Researcher: The surface this binder covers is a stretch of strands and neighbouring loops on a multi-ubiquitin domain-containing protein, where lysines and an arginine lie among nonpolar side chains. The binder is a 92-residue minibinder.

Target sequence: MTEIETQEREAGVEAVLDDIIDLEEYAKRGERPPLAKGYRLKINGEPYVVHDPKPTGREILTLAGLLPAEDYTLRVKLAGQKPHKVKLDEHVDLRHPGVEKFKALPCDQTEG

Starting binder sequence: GPKPMTKKEFKEVVKKIVEVLEKNGFKIQAKLIKKAAKDAKEAKILKEDIDDFELVNDLTVEEVLKMSKKKLAELYIGYYKEYEPELYKKDQ

Modelled complex:
């Protein structure tokens, strides 16, 4: 096996950046976030770090301490798009270009 | 934990948005918002839209209530134009 053939066997493995990256900054630049040690994202304006590049909505709510997750709605803002709801079991690809930030609110907003 | 908009805050934000839209000639959207605020189901949707407006512009409800009507007009009409383009055109 030559070095070229060895590199080709590993072609599907992207190097992981040894750093925590800021998703909003990548979205502002229109750049795809690299694989990284972790991903800083804002939820209700506060920064959090997740280490999975494809967390679910439940995992994002849990990261922010919003429990039980079923009591909250989660919305994501993608660059150039209106915010949209993230279902609890839906995976969000944090490396998709344009992921900016998140907002979570209690489900029962009209009560009262 | 996060703080949802209170009922008082919601009413105040809606009033301010409607006033801004009416003063700037956006009567169709102002009417739709006034109507939505009076219906429980539509008010829930309106709250979500206001939350989205705040998210897009990196605002808290307190900041929306404190800002000048001129600044709110700039931000909200820009949001209306961007995210409700067909309705914005009809209001022109």
């Amino acid at each position: 096996m030559t070095e070229i053939e060895t590199q080709e066997r590993e072609a599907g493995v992207e190097a992981v950046l040894d750093d925590i990256i800021d998703l909003e900054e990548y979205a502002k630049r229109g750049e795809r976030p690299p694989l990284a040690k972790g991903y800083r994202l804002k939820i209700n304006g506060e920064p959090y770090v997740v280490h999975d590049p494809k967390p679910t909505g439940r995992e994002i709510l849990t990261l922010a301490g919003l429990l039980p997750a079923e009591d909250y709605t989660l919305r994501v803002k993608l660059a150039g798009q209106k915010p949209h709801k993230v279902k609890l079991d839906e995976h969000v690809d944090l490396r998709h270009p344009g992921v900016e930030k998140f907002k979570a609110l209690p489900c029962d907003q009209t009560e009262g | 934990g996060p703080k949802p908009m209170t009922k008082k805050e919601f009413k105040e934000v809606v009033k301010k948005i409607v006033e801004v839209l009416e003063k700037n000639g956006f009567k169709i959207q102002a009417k739709l918002i006034k109507k939505a605020a009076k219906d429980a189901k539509e008010a829930k949707i309106l709250k979500e839209d206001i939350d989205d407006f705040e998210l897009v512009n990196d605002l808290t409800v307190e900041e929306v209530l404190k800002m000048s009507k001129k600044k709110l007009a700039e931000l909200y009409i820009g949001y209306y134009k961007e995210y409700e383009p067909e309705l914005y055109k009809k209001d022109q």

How do the two meet?

Modeller: The binder's third helix lies against the target around Arg75, Lys77, Pro83, Lys101 and Lys103. Its N-terminal loop reaches target Leu66, Tyr72 and Pro106, and its fifth helix meets target Gln81 and Lys82. These structures and every change in binding are predictions, not measurements. Each trial makes one edit to the working design, the best so far, and is compared with it.

Researcher: The first trial is Pro4→Ala, in the binder's N-terminal loop, where the proline rests against target Pro106. What happens?

Modeller: Predicted binding is improved, and Ala4 enters the working design. Alanine only grazes Pro106, so added contact doesn't explain the gain. Perhaps the loop settles more easily without the proline ring.

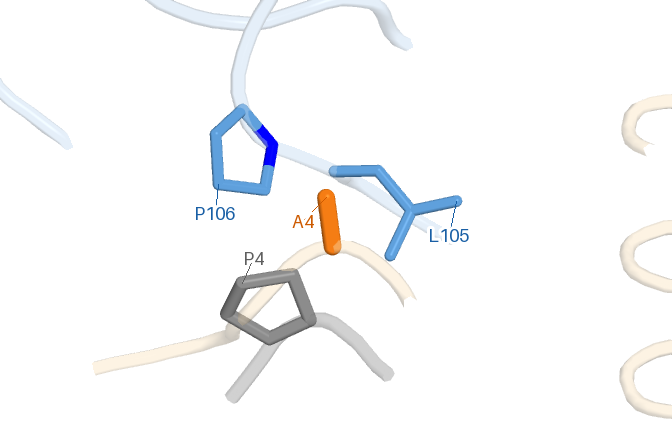
Pro4→Ala near target Leu105 and Pro106, with the old side chain in gray, the new one in orange and target residues in blue. These views use one predicted model apiece and draw its polar contacts as dashes; the description keeps to bonds found in a majority of the models.

Researcher: Next door, binder Lys3 only brushes target Leu105 and Pro106. What about Lys3→Arg?

Modeller: Predicted binding is essentially unchanged, so Lys3 stays. Arginine makes the same faint contacts, and one long, positive side chain probably serves as well as the other.

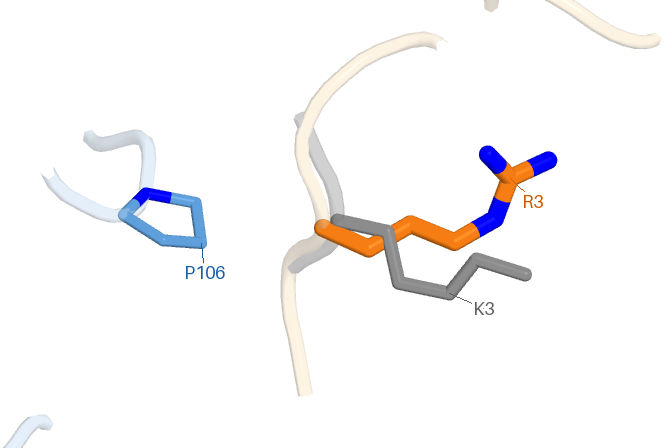
Lys3→Arg beside target Pro106.

Researcher: Binder Pro2, in the same loop, lies against target Leu66 and Tyr72. How does Pro2→Met fare?

Modeller: It ranks lower and is dropped. Methionine meets target Asn44 instead of those residues. The compact ring likely fits that nonpolar patch better than a long, flexible chain does.

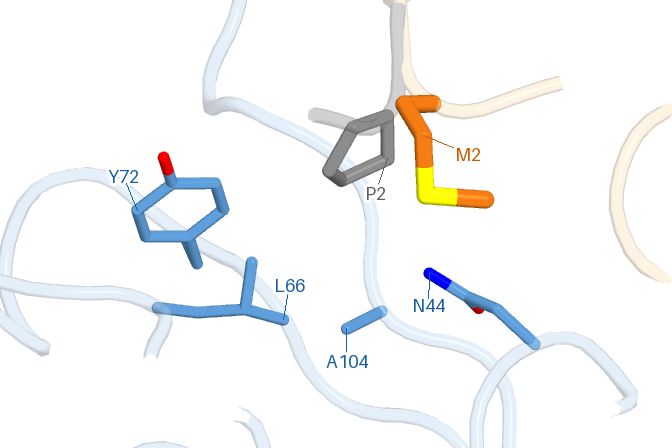
Pro2→Met with target Asn44, Leu66, Tyr72 and Ala104.

Researcher: Gly1→Asn changes the binder's first residue, which has no lasting contact with the target. Does it matter?

Modeller: The edit is predicted to be harmless but brings no gain, and Gly1 remains. Asparagine finds no stable partner either, which may be why little changes.

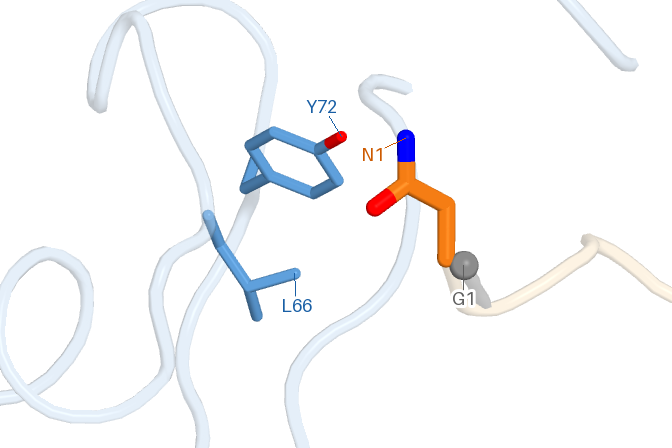
Gly1→Asn, shown with target Leu66 and Tyr72.

Researcher: In the third helix, binder Leu55 sits among target Lys77, Pro83, Lys101 and Lys103, and its backbone hydrogen-bonds to Lys101. What does Leu55→Glu do?

Modeller: Predicted affinity falls sharply, and the edit is discarded. The binder can no longer be placed reliably, so there are no new contacts to interpret. Lysines have hydrocarbon stems beneath their charged tips, and leucine probably lies against those stems, where burying a carboxylate would be costly.

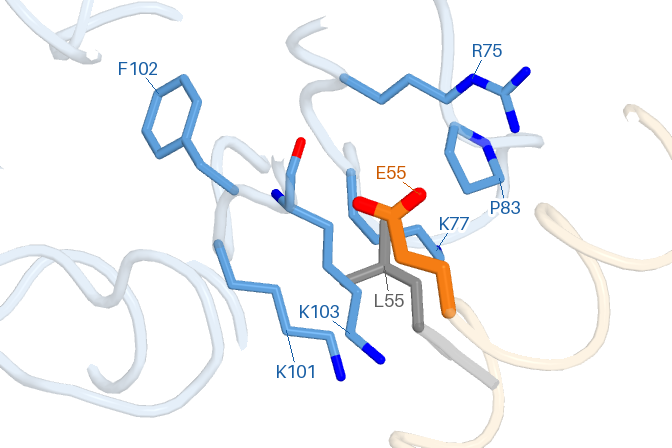
Leu55→Glu among target Lys77, Pro83, Lys101 and Lys103.

Researcher: Back in the loop, binder Ala4 is just within reach of target Pro106. What comes of Ala4→Phe?

Modeller: It is predicted to impair binding, so Ala4 stays. The ring contacts target Tyr72, Leu105 and Pro106, but the binder shifts, and its Pro2 leaves Tyr72 for target Asn44. The bulky ring seems to gain its contacts at the expense of a better arrangement.

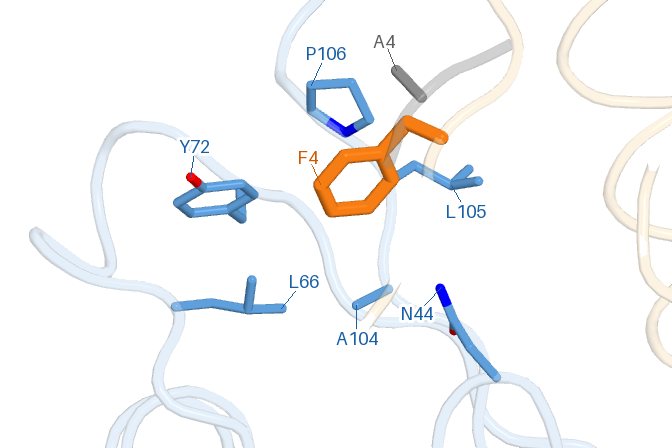
Ala4→Phe near target Tyr72, Leu105 and Pro106, with the old binder laid onto the new pose.

Researcher: Binder Asp52, in the third helix, forms a salt bridge with target Arg75 and touches target Pro83. And Asp52→Phe?

Modeller: That is predicted to be very harmful and isn't kept. No dependable bound arrangement emerges. The cause could be the lost charge pair or the added bulk, and this trial alone can't separate them.

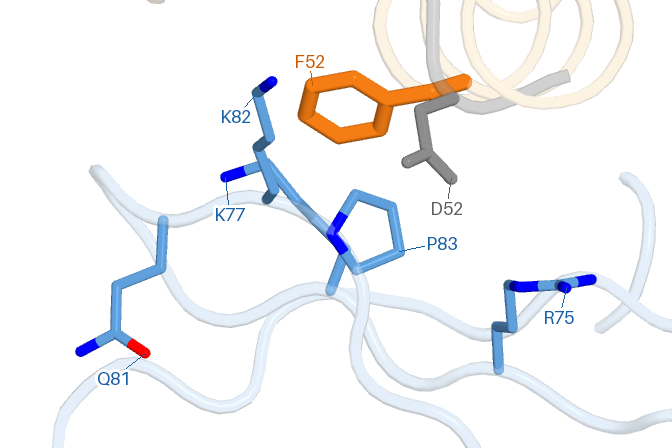
Asp52→Phe with target Arg75, Lys82 and Pro83.

Researcher: Leu55→Lys returns to the binder leucine lodged between target Pro83 and the lysines. What is the result?

Modeller: Predicted binding is greatly reduced, so the leucine stays. Again the binder's placement is uncertain. Nearby positive charges may repel the lysine, but since glutamate also fares badly, the simpler inference is that this site disfavors a buried charge of either sign.

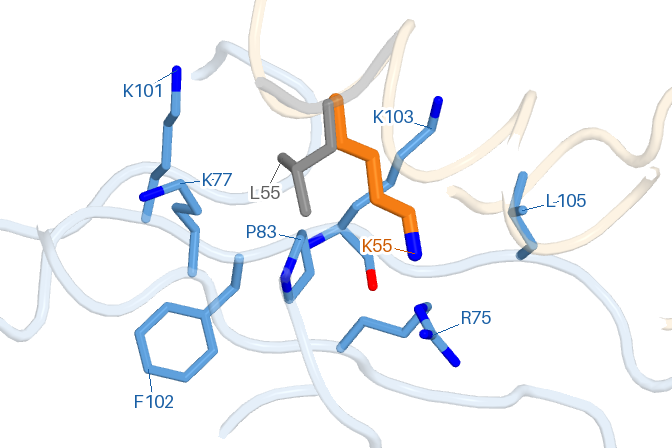
Leu55→Lys among target Lys77, Pro83, Lys101 and Lys103, with the variant laid onto the earlier design's pose.

Researcher: And Leu55→Phe, replacing the same leucine against target Lys77, Pro83, Lys101 and Lys103?

Modeller: Predicted affinity rises sharply, and Phe55 joins the working design. It keeps those contacts and the backbone hydrogen bond to Lys101, and also reaches target Arg75, Val76 and Phe102. A broad, uncharged ring probably covers the strands and the stems of their side chains more fully. Binder Glu54 loses its salt bridge to target Lys103, apparently an affordable loss.

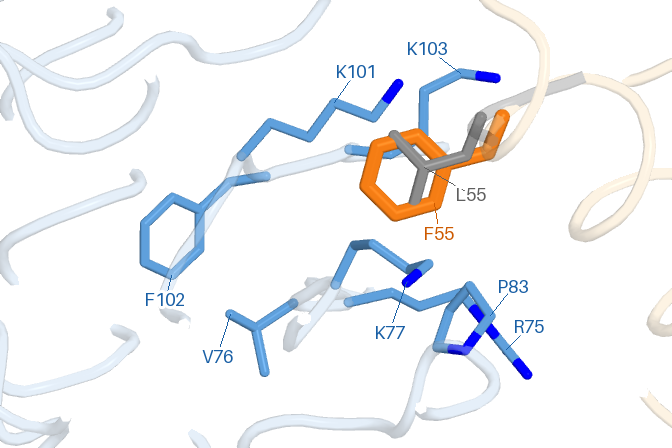
Leu55→Phe with target Arg75, Val76, Lys77, Pro83, Lys101, Phe102 and Lys103.

Researcher: What does Pro2→Thr do, where the binder's proline meets target Leu66 and Tyr72?

Modeller: Predicted binding is reduced, and Pro2 is retained. Threonine keeps Leu66 and hydrogen-bonds to target Asn44, but loses Tyr72, as methionine does. The new polar bond seems not to repay the lost contact with the aromatic ring.

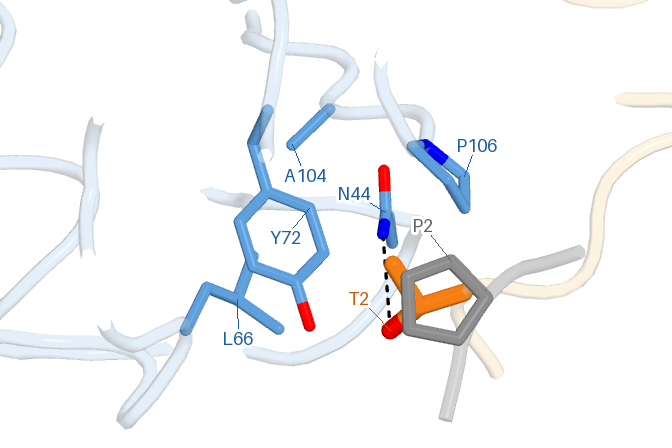
Pro2→Thr near target Asn44, Leu66 and Tyr72.

Researcher: Binder Asp58, in the loop after the third helix, makes a salt bridge with target Lys101. How does Asp58→Gln compare?

Modeller: It ranks far lower, so Asp58 stays. Neutral glutamine makes only glancing contact with target Glu24 and Lys101. The missing salt bridge is the likely reason, which suggests that Lys101 offers both a stem for nonpolar contact and a tip for an acid.

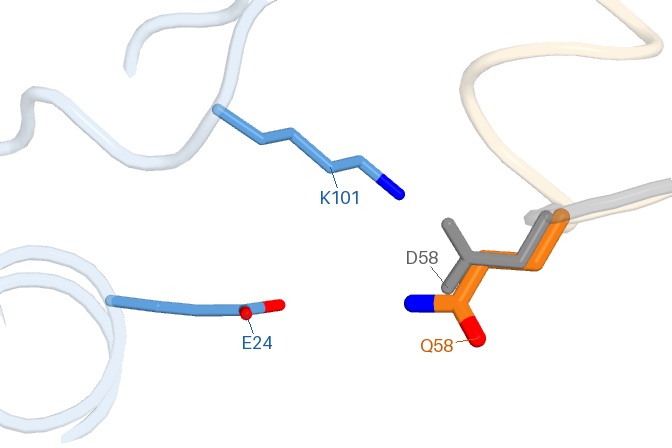
Asp58→Gln with target Glu24 and Lys101.

Researcher: Binder Glu54, in the third helix, now has no persistent partner on the target. What about Glu54→Phe?

Modeller: The edit is predicted to be helpful, and Phe54 is carried forward. It has no persistent target contact either, so the contacts don't explain the gain. An effect within the binder itself is possible, but that is conjecture.

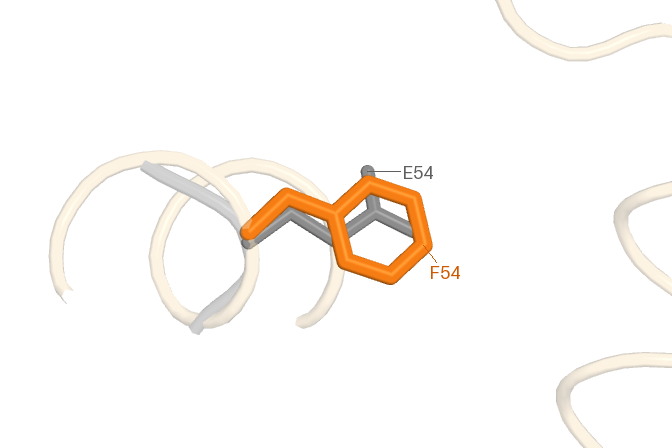
Glu54→Phe, with no target residue close enough to be drawn.

Researcher: Asp52→Ser revisits the binder aspartate that pairs with target Arg75 and touches Pro83. What follows?

Modeller: Predicted binding is about unchanged, and the working design keeps Asp52. Serine still touches Pro83 but loses the salt bridge. Others appear, from binder Glu48 to target Lys85 and from binder Glu84 to target Lys82, and they may compensate. The Arg75 pairing thus looks dispensable, pointing to bulk or nonpolar character as phenylalanine's problem here.

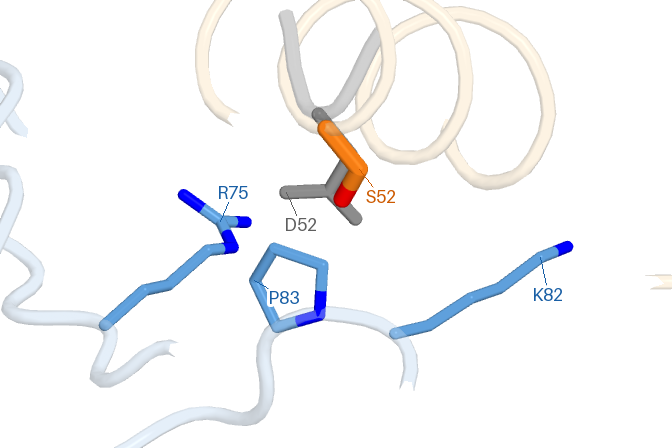
Asp52→Ser beside target Arg75, Lys82 and Pro83.

Researcher: Its neighbour in the helix, binder Asp51, leans on target Leu105. How does Asp51→Tyr turn out?

Modeller: Predicted affinity falls, and the edit is set aside. Tyrosine also contacts Leu105, so the contacts give no clear reason. The larger side chain finds no additional partner.

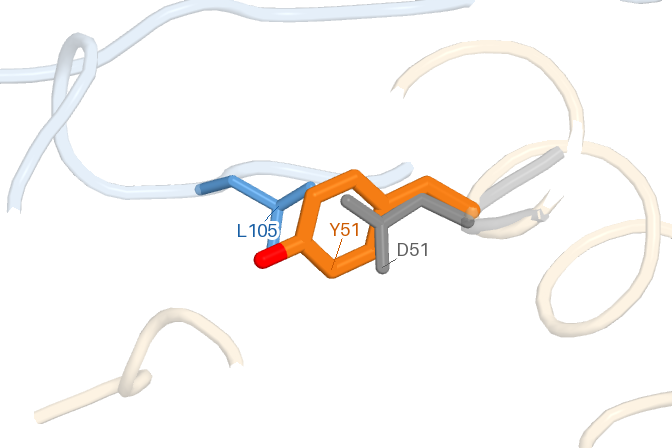
Asp51→Tyr beside target Leu105.

Researcher: Binder Val56, also in the third helix, touches target Lys77 and Pro83, with a backbone hydrogen bond to target Lys101. What is predicted for Val56→Tyr?

Modeller: It is predicted to impair binding severely, so Val56 remains. Tyrosine keeps Lys77 but loses Pro83 and the hydrogen bond. Binder Tyr83 gains hydrogen bonds to the backbone of target Gln81 and Lys82, without rescuing the design. The new ring is probably too large to let this end of the helix sit closely.

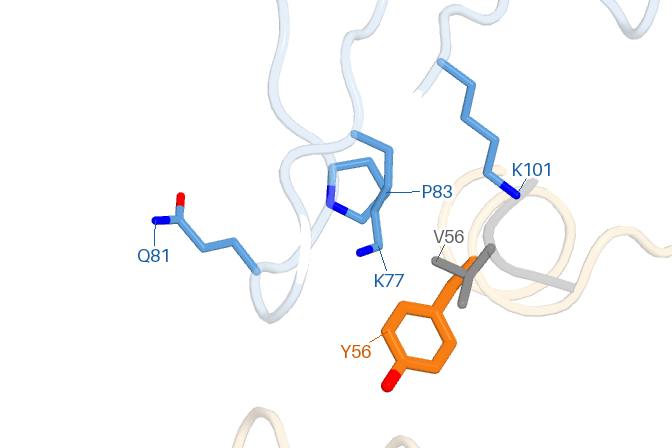
Val56→Tyr with target Lys77, Gln81, Pro83 and Lys101.

Researcher: In the working design, that Tyr83, in the binder's fifth helix, lies along target Gln81 and Lys82. What does Tyr83→Ser do?

Modeller: The variant ranks lower and isn't adopted. Serine touches Lys82 but not Gln81, while binder Glu84 gains a salt bridge to Lys82. The tyrosine likely covers this target loop in a way that a short side chain and a charge pair can't replace.

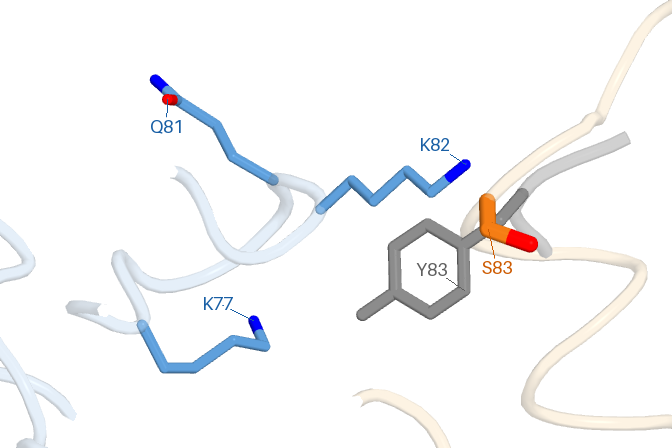
Tyr83→Ser near target Lys77, Gln81 and Lys82.

Researcher: What about Ala4→Met, where the binder's alanine just skims target Pro106?

Modeller: It is predicted to be harmful, and Ala4 holds its place. Methionine lies against target Leu105 and Pro106. Proline, phenylalanine and methionine all touch the target more than alanine does yet rank below it, so a small residue seems to suit this loop position.

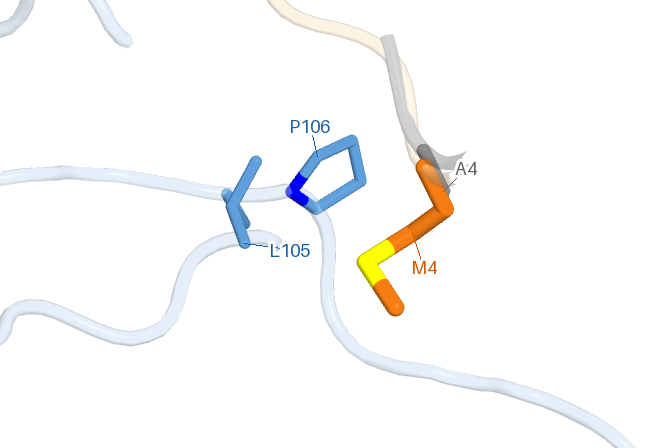
Ala4→Met beside target Leu105 and Pro106.

Researcher: Asp51→Pro replaces the binder's helical aspartate next to target Leu105. How does it fare?

Modeller: Predicted affinity falls steeply, so Asp51 stays. Proline still touches Leu105, and the cause may lie in the backbone. Lacking an amide hydrogen, proline tends to distort helices, and this helix carries much of the interface.

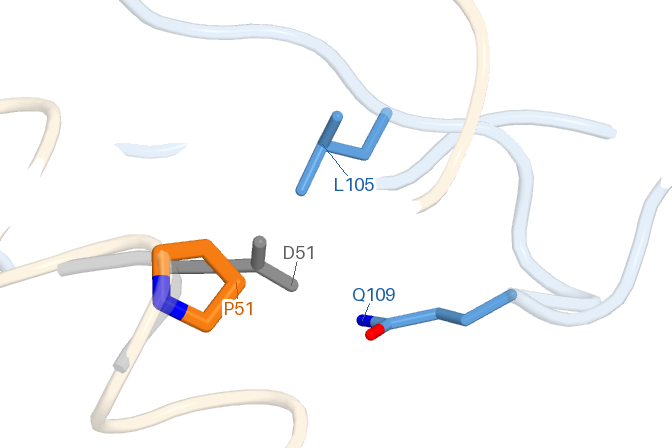
Asp51→Pro with target Leu105 and Gln109.

Researcher: And Pro2→Leu, at the binder proline resting on target Leu66 and Tyr72?

Modeller: Predicted binding is reduced, and Pro2 is kept. Leucine holds on to Leu66 alone. Methionine, threonine and leucine all lose Tyr72, which suggests that proline's shape or rigidity matters beyond its being nonpolar.

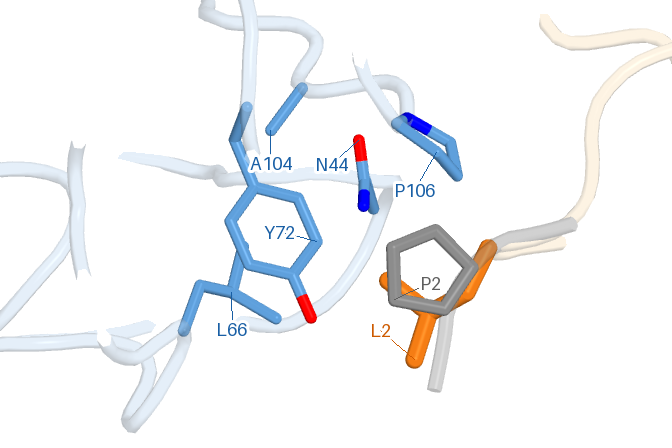
Pro2→Leu near target Asn44, Leu66 and Tyr72.

Researcher: Which design is best overall?

Modeller: The one carrying Pro4→Ala, Leu55→Phe and Glu54→Phe. It ranks far higher than the start, and its interface is predicted with confidence.

Final binder sequence: GPKAMTKKEFKEVVKKIVEVLEKNGFKIQAKLIKKAAKDAKEAKILKEDIDDFFFVNDLTVEEVLKMSKKKLAELYIGYYKEYEPELYKKDQ

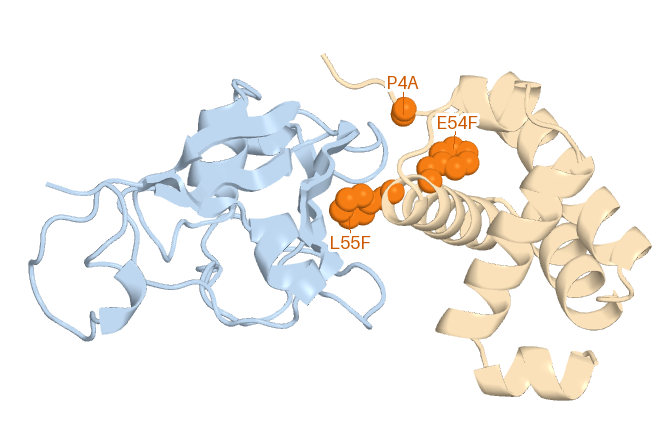
The whole final complex, with the target in pale blue, the binder in pale orange and the side chains that differ from the start as orange spheres.

Researcher: What does this target want from a binder?

Modeller: The predictions favor a nonpolar centre with acidic residues around it. At binder position 55 they favor phenylalanine, spread over target Pro83 and the strands bearing Lys77 and Lys101. Beside it they prefer compact Val56, with both backbones hydrogen-bonded to Lys101, and Asp58 to pair with that lysine's charge. The salt bridges aren't equally important, since binder position 52 accepts serine about as well as aspartate. Binder Asp49 pairs with target Lys82, though no trial tests it.

Toward the edges, the predictions favor binder Pro2 against target Leu66 and Tyr72, a small residue at position 4, aspartate at 51, and Tyr83 along target Gln81 and Lys82. They also prefer binder Phe54 to glutamate, for no reason visible in the contacts.

They disfavor either charge at binder position 55, large aromatic rings at 52 or 56, loss of the acid at 58, and proline or, less severely, tyrosine at 51. Extra bulk is favored where the target appears to have room, as at 55, while at position 4 it adds contacts and lowers predicted affinity.